Interviewer: The target is the putative nuclease YbcO from Enterobacteria phage 82, and the site is a surface formed by two loops and neighbouring helices.

The target sequence is: MADLRKAARGRECQVRIPGVCNGNPETSVLAHIRLTGLCGTGTKPPDLIATIACSACHDEIDRRTHFVDAGYAKECALEGMARTQVIWLKEGVIKA

The starting antibody Fv is: VH: QVQLQESGPGLVKPSQTLSLTCSFSGFSLSTSSVAVGWIRQPSGKGLEWLAYILHRGYTTYNPSLKSRLTISKDTSKNQVSLKITSVTAADTAVYFCARLELGGKEYWGQGTLVTVSS VL: DIQMTQSTSSLSASVGDRVTITCRASQRIGNRLAWYQQKPGKAVKLLIYYTNRLQSGVPSRFSGSGSGTDYTLTISSLQQEDFATYFCQQSYGYPWTFGQGTKLEIK

Co-folded model of the target and the binder:
Amino acid sequence: MADLRKAARGRECQVRIPGVCNGNPETSVLAHIRLTGLCGTGTKPPDLIATIACSACHDEIDRRTHFVDAGYAKECALEGMARTQVIWLKEGVIKA
Amino acid sequence: QVQLQESGPGLVKPSQTLSLTCSFSGFSLSTSSVAVGWIRQPSGKGLEWLAYILHRGYTTYNPSLKSRLTISKDTSKNQVSLKITSVTAADTAVYFCARLELGGKEYWGQGTLVTVSS
Amino acid sequence: DIQMTQSTSSLSASVGDRVTITCRASQRIGNRLAWYQQKPGKAVKLLIYYTNRLQSGVPSRFSGSGSGTDYTLTISSLQQEDFATYFCQQSYGYPWTFGQGTKLEIK
């Protein structure tokens, strides 16, 4: 299993919230998505439950900023995770 | 390439509904990378964001005006519309539509003046 | 709402001058600060987003800086076409709000 946090750096944002996404791959990190039942209070989800996100989209999905409603932000985060996992599979970073 | 043009009534009487249309070209609202919204500027004053609409029909409204605003889209016609109900003189402004996309690019229309007067 | 204050409403300068325009937020905004230019009768043009990043097609004489609540736009060598009104805007919390504007005039 490759280091997913390192693999996410320098990549295009997969969350892509219009008006929020800054489009700068230099700001991208592996942003974890908190889903009920995947981690305890105060712990991070597994690195597979994460999306490549620019700094602006990362703040939005973590609700540090509020350009869009929370439901839309969550949809974008989940789509971002799906796109990220497809990238990992295509590049052999993970195997299914 | 990307162009947006506002159209509106010019003059509206108090208590009536103001309807605005943004017609655009060079892009489509069917993609996830684009939002279209409305901004206004009263004469000699600052700019105020009113509403945005996204490709899935999600909307965001300025909370102070939300009860009077409706934003909608017609993707097949490349149009976004804004309605403001129960207008007063305070709604007199130049109204701009704008496209927001990832990468920080923004494109604004030229604006259309709406005057609310008896 | 987060209030954005541009303390100077009007500023006079000459071509070639270095000009600085300031903007203050009523709370910390995490560098979610943009600068816009508007000439009379013209559409609004985005210059700078996220405090210091230039919008595509904006001349390099424009730059931005700041953090926390205090932000600046700098024009390093003023050109004839730069005489306009300049607005700051925060995108940290909605509604997104603008400063009142600073008009840059020929001295």
């Amino acid at each position: 299993m490759a280091d997913l946090r390192k693999a996410a750096r320098g990549r295009e944002c997969q969350v892509r919230i219009p008006g929020v996404c800054n489009g700068n791959p230099e700001t991208s990190v592996l942003a974890h998505i908190r889903l009920t039942g995947l981690c305890g209070t105060g712990t991070k989800p597994p690195d597979l439950i994460a999306t490549i996100a620019c700094s602006a989209c990362h703040d939005e999905i973590d609700r540090r900023t509020h350009f869009v409603d929370a439901g839309y932000a969550k949809e974008c985060a989940l789509e971002g995770m799906a796109r990220t996992q497809v990238i990992w599979l295509k590049e052999g970073v993970i195997k299914a | 390439q990307v162009q947006l043009q506002e159209s509106g009534p010019g003059l509206v009487k108090p208590s009536q509904t103001l309807s605005l249309t943004c017609s655009f070209s060079g892009f489509s609202l069917s993609t996830s990378s684009v939002a279209v919204g409305w901004i206004r500027q009263p004469s000699g004053k600052g700019l105020e964001w009113l509403a945005y609409i996204l490709h899935r029909g999600y909307t965001t409204y300025n909370p102070s005006l939300k009860s009077r605003l409706t934003i909608s889209k017609d993707t097949s016609k490349n149009q976004v519309s804004l309605k403001i109900t129960s207008v007063t003189a305070a709604d007199t402004a130049v109204y701009f539509c704008a496209r927001l996309e990832l990468g920080g690019k923004e494109y604004w229309g030229q604006g259309t003046l709406v005057t609310v007067s008896s | 709402d987060i209030q954005m204050t541009q303390s100077t409403s009007s500023l006079s300068a000459s071509v070639g001058d270095r000009v600085t325009i300031t903007c203050r937020a009523s709370q910390r905004i995490g560098n979610r600060l943009a600068w816009y230019q508007q000439k009379p009768g013209k559409a609004v043009k985005l210059l700078i987003y996220y405090t210091n990043r230039l919008q595509s097609g904006v001349p390099s004489r424009f730059s931005g800086s700041g953090s926390g609540t205090d932000y600046t736009l700098t024009i390093s060598s003023l050109q004839q076409e730069d005489f306009a009104t300049y607005f700051c805007q925060q995108s940290y919390g909605y509604p997104w709000t603008f400063g009142q504007g600073t008009k840059l005039e020929i001295k």

How are mutations judged?

Designer: All structures and binding effects are computed from a model of the interface, not measured. Each trial is compared with the parent, the best design so far. Numbering is sequential along each chain.

Interviewer: The starting design has no reliable pose, so its contacts are unknown. Does heavy-chain R56K, in CDR-H2, improve predicted binding?

Designer: No, it is on a par. Exchanging one positive side chain for another leaves the pose unsettled, and the parent stays.

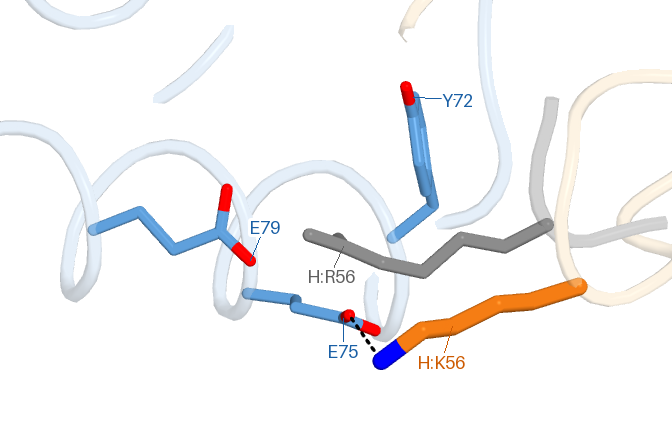
Heavy-chain R56K, with the old side chain gray, the new one orange, and target Tyr72, Glu75 and Glu79 blue. Throughout, dashed lines are the polar contacts of just the one model drawn; the text follows the consensus of the predictions, so the two can differ.

Interviewer: How would you classify heavy-chain G103T in CDR-H3 with light-chain Y92W in CDR-L3?

Designer: Neutral in the prediction. Both add bulk, but no dependable pose emerges, and neither is kept.

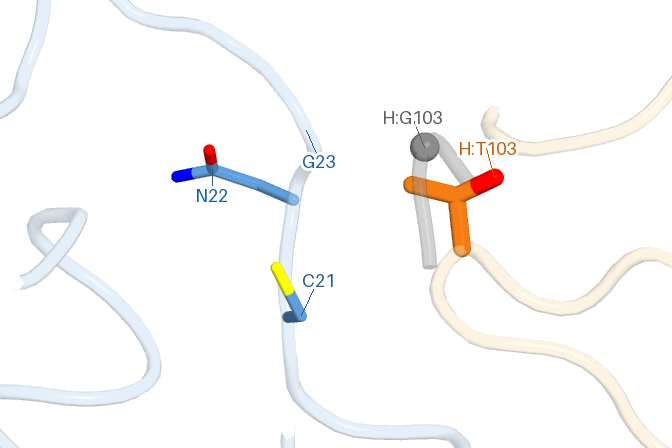
Heavy-chain G103T, with target Cys21, Asn22 and Gly23.

Interviewer: Is heavy-chain Y58K, replacing a CDR-H2 ring with a positive charge, neutral for binding?

Designer: Yes, it is predicted to fare as poorly as the parent, with no trustworthy contacts to interpret.

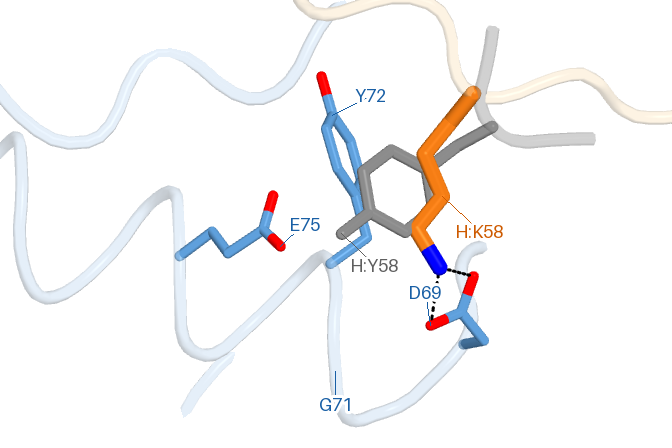
Heavy-chain Y58K, with target Asp69, Gly71, Tyr72 and Glu75.

Interviewer: Is heavy-chain Y58I, a branched hydrophobic residue at the same position, an upgrade or a downgrade?

Designer: Neither; a sideways move in the model. The antibody's placement remains uncertain, and the tyrosine stays.

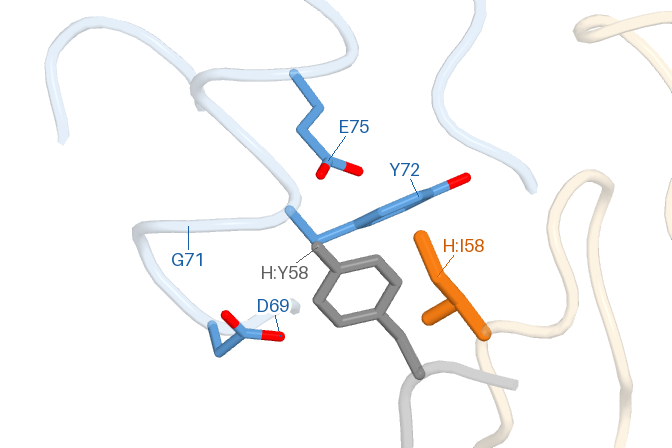
Heavy-chain Y58I, with target Asp69, Gly71, Tyr72 and Glu75.

Interviewer: Heavy-chain S33D/R56N with light-chain Y92G alters CDR-H1, CDR-H2 and CDR-L3. Is that a poorer binder?

Designer: No, a computed equivalent. A more negative surface with one less ring still finds no settled pose, so the parent stands.

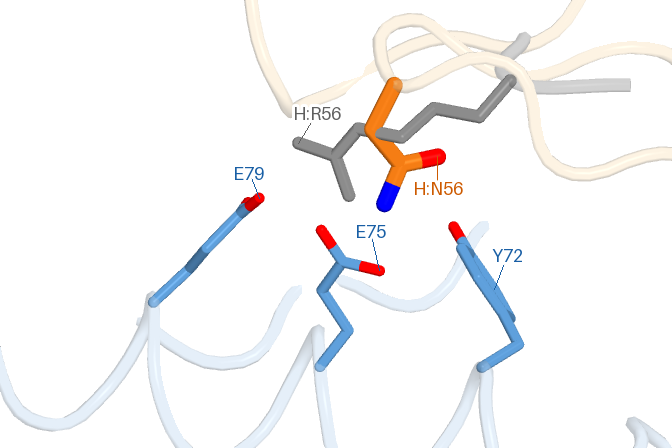
Heavy-chain R56N, with target Tyr72, Glu75 and Glu79.

Interviewer: Does heavy-chain L54Y, in CDR-H2, improve binding?

Designer: Yes, predicted binding improves, and this becomes the parent. A credible pose appears, with heavy-chain Tyr54 against target Pro18, Val68 and Tyr72. Aromatic rings pack well against proline and other rings, and this one probably bridges the two target loops and the helix better than leucine can.

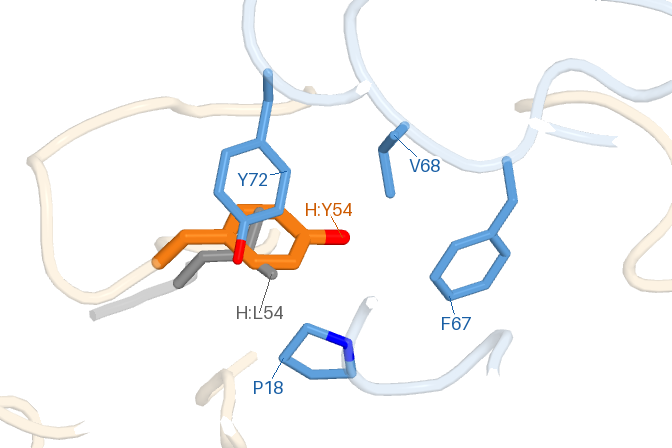
Heavy-chain L54Y, with target Pro18, Phe67, Val68 and Tyr72.

Interviewer: Light-chain Arg32, in CDR-L1, grazes target Gly19, Val20, Thr65 and Phe67. Is R32Y affinity-enhancing, affinity-reducing or neutral?

Designer: Neutral, as modelled, and not kept. The tyrosine hydrogen-bonds to target Asp59 and rests against it and Thr65. Other hydrogen bonds appear, but heavy-chain Arg56 loses its salt bridge to target Glu79, and light-chain Tyr50 its packing with target Asn22. Gains and losses may cancel.

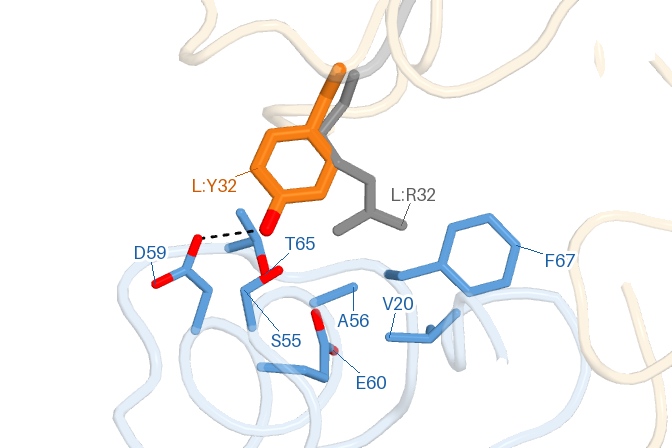
Light-chain R32Y, with target Val20, Asp59, Thr65 and Phe67.

Interviewer: Heavy-chain Thr60 in CDR-H2 and light-chain Ser91 and Tyr94 in CDR-L3 all skim the target loop around Phe67. Is heavy-chain T60V with light-chain S91G/Y94L neutral?

Designer: No, it is probably detrimental in the prediction, and is dropped. The new residues make only faint contact too. Despite some gains elsewhere, target Glu75 loses a salt bridge with heavy-chain Arg56 and a hydrogen bond with heavy-chain Tyr58. That may be the cost, though no single mutation can be blamed.

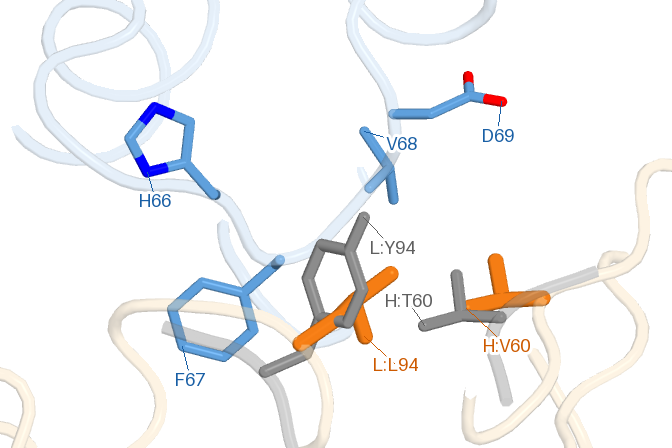
Light-chain Y94L and heavy-chain T60V, with target His66, Phe67, Val68 and Asp69.

Interviewer: Heavy-chain Leu100, in CDR-H3, lies against target Gly19. Is L100M an upgrade or a downgrade?

Designer: A predicted downgrade, so leucine stays. The pose becomes unreliable again. Glycine leaves the target backbone exposed, and branched leucine may cover it more snugly than the longer, more flexible methionine.

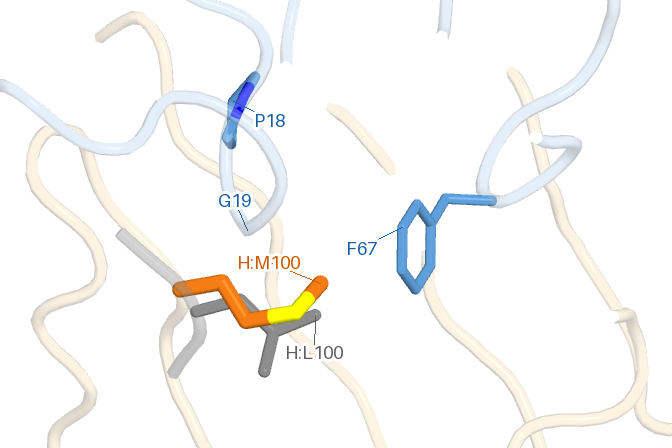
Heavy-chain L100M, with target Pro18, Gly19 and Phe67.

Interviewer: Heavy-chain Val34, in CDR-H1, brushes target Pro18, and heavy-chain Gly103 shares a backbone hydrogen bond with target Cys21. Light-chain Tyr92 just reaches target Thr65 and Phe67. Does heavy-chain V34W/G103Q with light-chain Y92T make a poorer binder?

Designer: No, an equivalent one by prediction, and the parent stays. The glutamine meets target Gly23 but lacks the backbone bond, while the other two remain peripheral. New hydrogen bonds from heavy-chain His55 and light-chain Tyr50 may offset that loss.

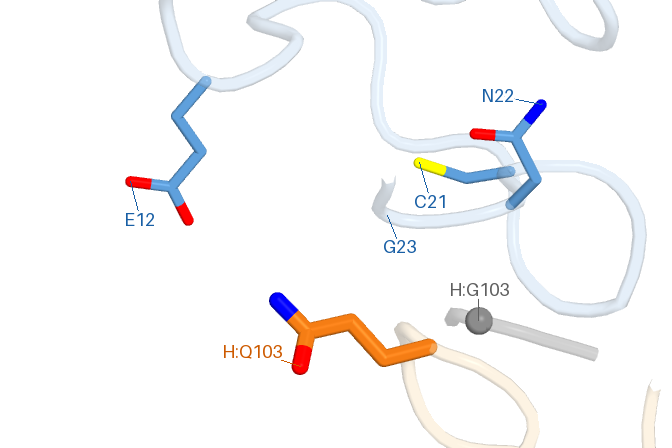
Heavy-chain G103Q, with target Glu12, Cys21, Asn22 and Gly23.

Interviewer: Heavy-chain Gly104, in CDR-H3, has slight contact with target Cys21. Does G104V improve binding?

Designer: No, computed binding is on a par, so it is not kept. Valine finds no lasting contact. Heavy-chain Ser32 gains hydrogen bonds to the target helix, but CDR-H2 loses packing and a salt bridge, which suggests an even trade.

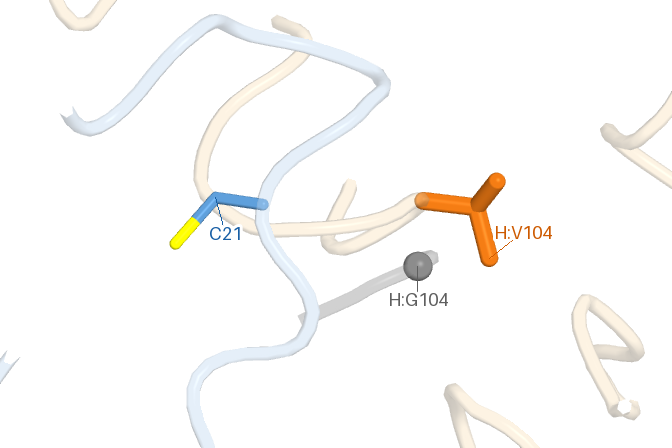
Heavy-chain G104V, with target Cys21.

Interviewer: Heavy-chain Leu102, in CDR-H3, leans on target Arg16. In CDR-L3, light-chain Trp96 presses against target Phe67, which light-chain Ser91 only grazes. How would you classify heavy-chain L102V with light-chain S91T/W96F?

Designer: Affinity-enhancing in the model, and all three carry forward. Valine contacts both target Arg16 and Cys21, while neither new light-chain residue holds a steady contact. The shorter side chain may seat CDR-H3 better, but its contribution is not isolated.

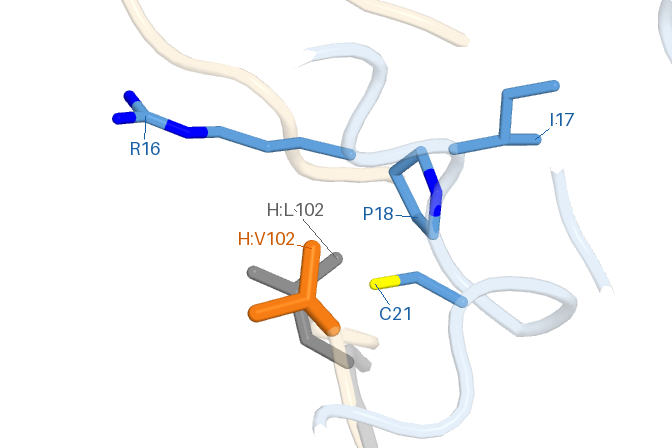
Heavy-chain L102V, with target Arg16, Ile17, Pro18 and Cys21.

Interviewer: Heavy-chain Arg56 forms a salt bridge with target Glu75, and heavy-chain Val102 sits against target Arg16 and Cys21. Is R56K/V102E neutral?

Designer: No, it is predicted to be detrimental, and is discarded. Lysine bridges to target Glu75 and Glu79, and glutamate keeps valine's neighbours without forming a salt bridge to target Arg16. The contacts don't clearly explain the decline. An unpaired charge may be costly, as may light-chain Tyr94 losing its packing with target Phe67.

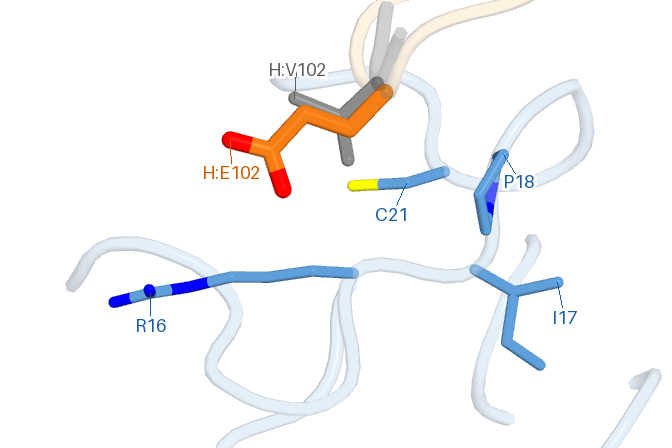
Heavy-chain V102E, with target Arg16, Ile17, Pro18 and Cys21.

Interviewer: Heavy-chain Ser33 lightly touches target Arg16 and Pro18, and heavy-chain Gly103 has its backbone bond to target Cys21. Is S33D/G103E an upgrade or a downgrade?

Designer: A computed upgrade, and the new parent. Glutamate preserves the backbone bond and adds packing against target Gly23, while aspartate remains in light contact. The extra packing may help, as may negative charge near target Arg16, but this trial cannot separate them.

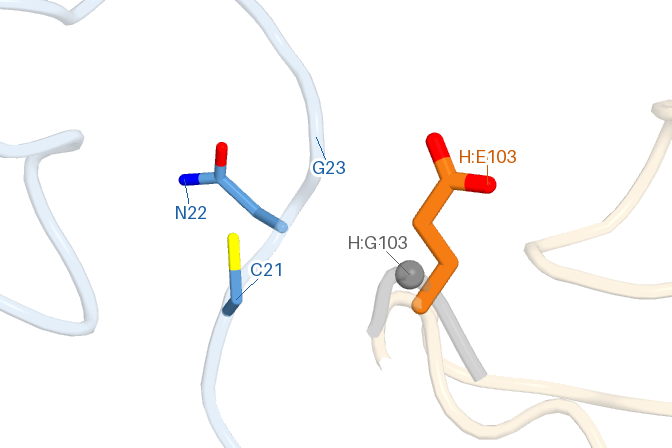
Heavy-chain G103E, with target Cys21, Asn22 and Gly23.

Interviewer: Heavy-chain Ser32, in CDR-H1, hydrogen-bonds to target Glu79 and, through its backbone, to target Tyr72. Is S32D a poorer binder?

Designer: No, it is expected to be equivalent, and serine stays. The aspartate has no stable contact. Neighbouring heavy-chain Asp33 gains a salt bridge to target Arg83 but nears the like-charged Glu79, and heavy-chain Arg56 loses its bridge to target Glu75. These shifts plausibly balance.

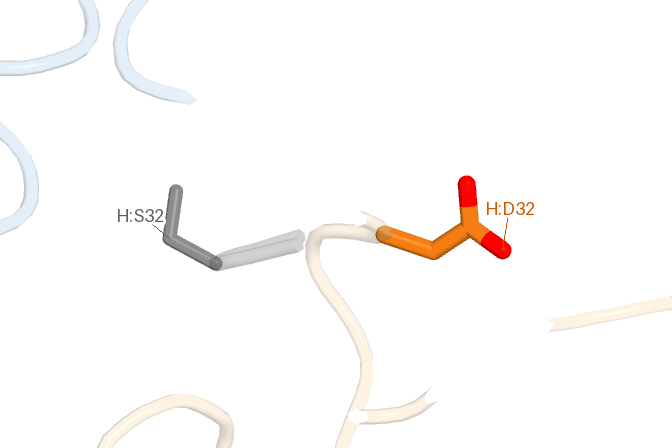
Heavy-chain S32D, with the old binder laid onto the new pose and no target residue near enough to draw.

Interviewer: Heavy-chain Gly104 now just brushes target Gly19. Does G104A improve binding?

Designer: Yes, modelled binding improves, and alanine is kept. It settles against target Gly19, although light-chain Arg32 loses packing with target Val20. A methyl group may fill a small gap or steady the loop. Valine, tried on an earlier parent without benefit, may be too bulky to sit the same way.

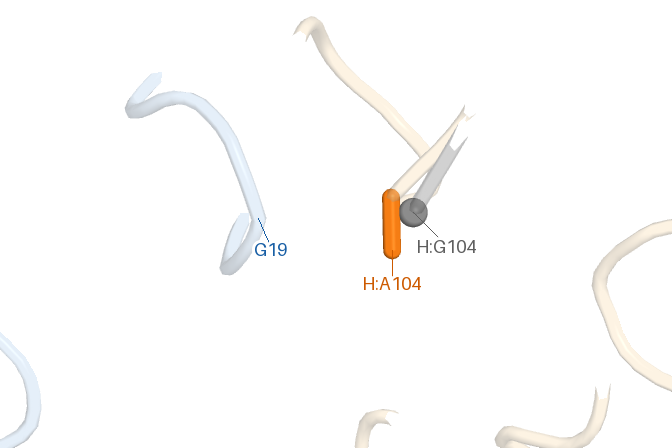
Heavy-chain G104A, with target Gly19.

Interviewer: Light-chain Gly93, in CDR-L3, skims target Phe67. How would you classify G93E?

Designer: Neutral for predicted affinity, and not carried forward. Glutamate rests against target His66 and the pose shifts. Heavy-chain Arg56 gains a salt bridge to target Glu79 while heavy-chain Ser32 loses its hydrogen bonds, so the interface seems to rearrange without net benefit.

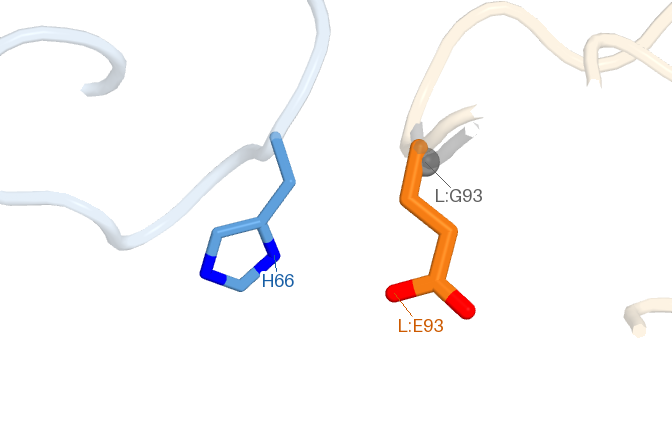
Light-chain G93E, with target His66 and the old binder laid onto the new pose.

Interviewer: Heavy-chain Thr60 and light-chain Tyr92 scarcely reach target Phe67, and heavy-chain Glu106, in CDR-H3, has no consistent contact. Is heavy-chain T60V/E106T with light-chain Y92G neutral?

Designer: No, it is beneficial in the prediction, and becomes the parent. None of the three gains a contact, so the effect looks indirect. Heavy-chain Asp33 now forms salt bridges with target Arg16 and Arg83, despite lying near Glu79, while heavy-chain Ser32 loses its hydrogen bonds. The loops may settle into better charge pairing, but no one mutation earns the credit.

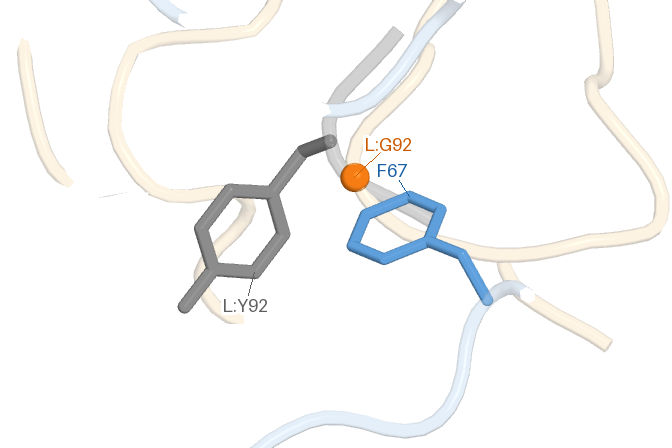
Light-chain Y92G, with target Phe67.

Interviewer: Heavy-chain Val102 still nestles against target Arg16 and Cys21. Is V102W a poorer binder than the parent?

Designer: Yes, a poorer one as computed, so valine stays. Tryptophan contacts target Glu12, Cys21 and Gly23 but gives up Arg16. The large ring probably cannot fit where valine does, and its new contacts apparently fail to compensate.

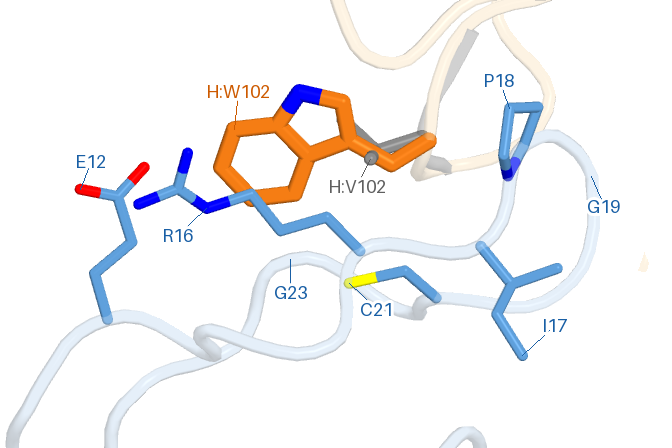
Heavy-chain V102W, with target Glu12, Arg16, Cys21 and Gly23.

Interviewer: Which design is best overall?

Designer: The one carrying heavy-chain S33D/L54Y/T60V/L102V/G103E/G104A/E106T and light-chain S91T/Y92G/W96F. It is predicted to bind far better than the start, with a confidently modelled interface.

Its sequence is: VH: QVQLQESGPGLVKPSQTLSLTCSFSGFSLSTSDVAVGWIRQPSGKGLEWLAYIYHRGYTVYNPSLKSRLTISKDTSKNQVSLKITSVTAADTAVYFCARLEVEAKTYWGQGTLVTVSS VL: DIQMTQSTSSLSASVGDRVTITCRASQRIGNRLAWYQQKPGKAVKLLIYYTNRLQSGVPSRFSGSGSGTDYTLTISSLQQEDFATYFCQQTGGYPFTFGQGTKLEIK

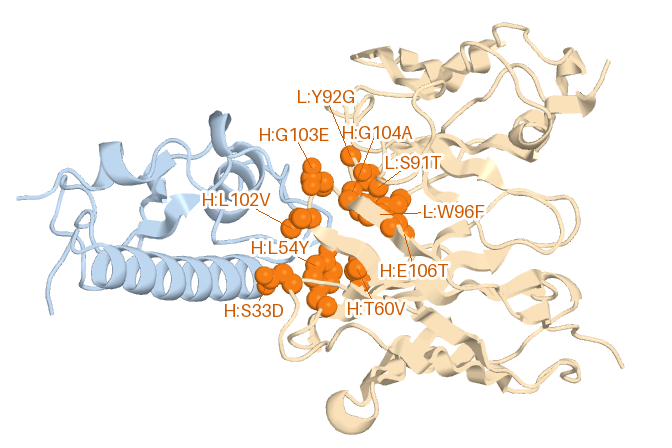
The whole final complex, with the target pale blue, the binder pale orange and side chains that differ from the start as orange spheres.

Interviewer: What does this target want from a binder?

Designer: The predictions favor an aromatic anchor at heavy-chain 54, where tyrosine packs against target Pro18, Val68 and Tyr72 and hydrogen-bonds to the Pro18 backbone. They also favor a CDR-H3 that closely follows the target loop from Arg16 to Gly23. Heavy-chain Glu101 and Glu103 pair backbone to backbone with target Gly19 and Cys21, supported by modest nonpolar side chains: heavy-chain Leu100, Val102 and Ala104.

Around that core, the favored design matches charges, with heavy-chain Asp33 facing target Arg16 and Arg83, and heavy-chain Arg56 facing target Glu75 and Glu79. Heavy-chain Tyr58 covers target Val68, Asp69 and Tyr72. Light-chain Arg32 and Arg53 hydrogen-bond to the target backbone from Gly19 to Asn22, light-chain Tyr50 rests on target Asn22, and the rings of light-chain Tyr94 and Phe96 meet target Phe67.

The predictions argue against methionine at heavy-chain 100, tryptophan at heavy-chain 102 and the heavy-chain R56K/V102E pair. A new contact often comes at the expense of an existing one, so the whole interface needs checking after each mutation.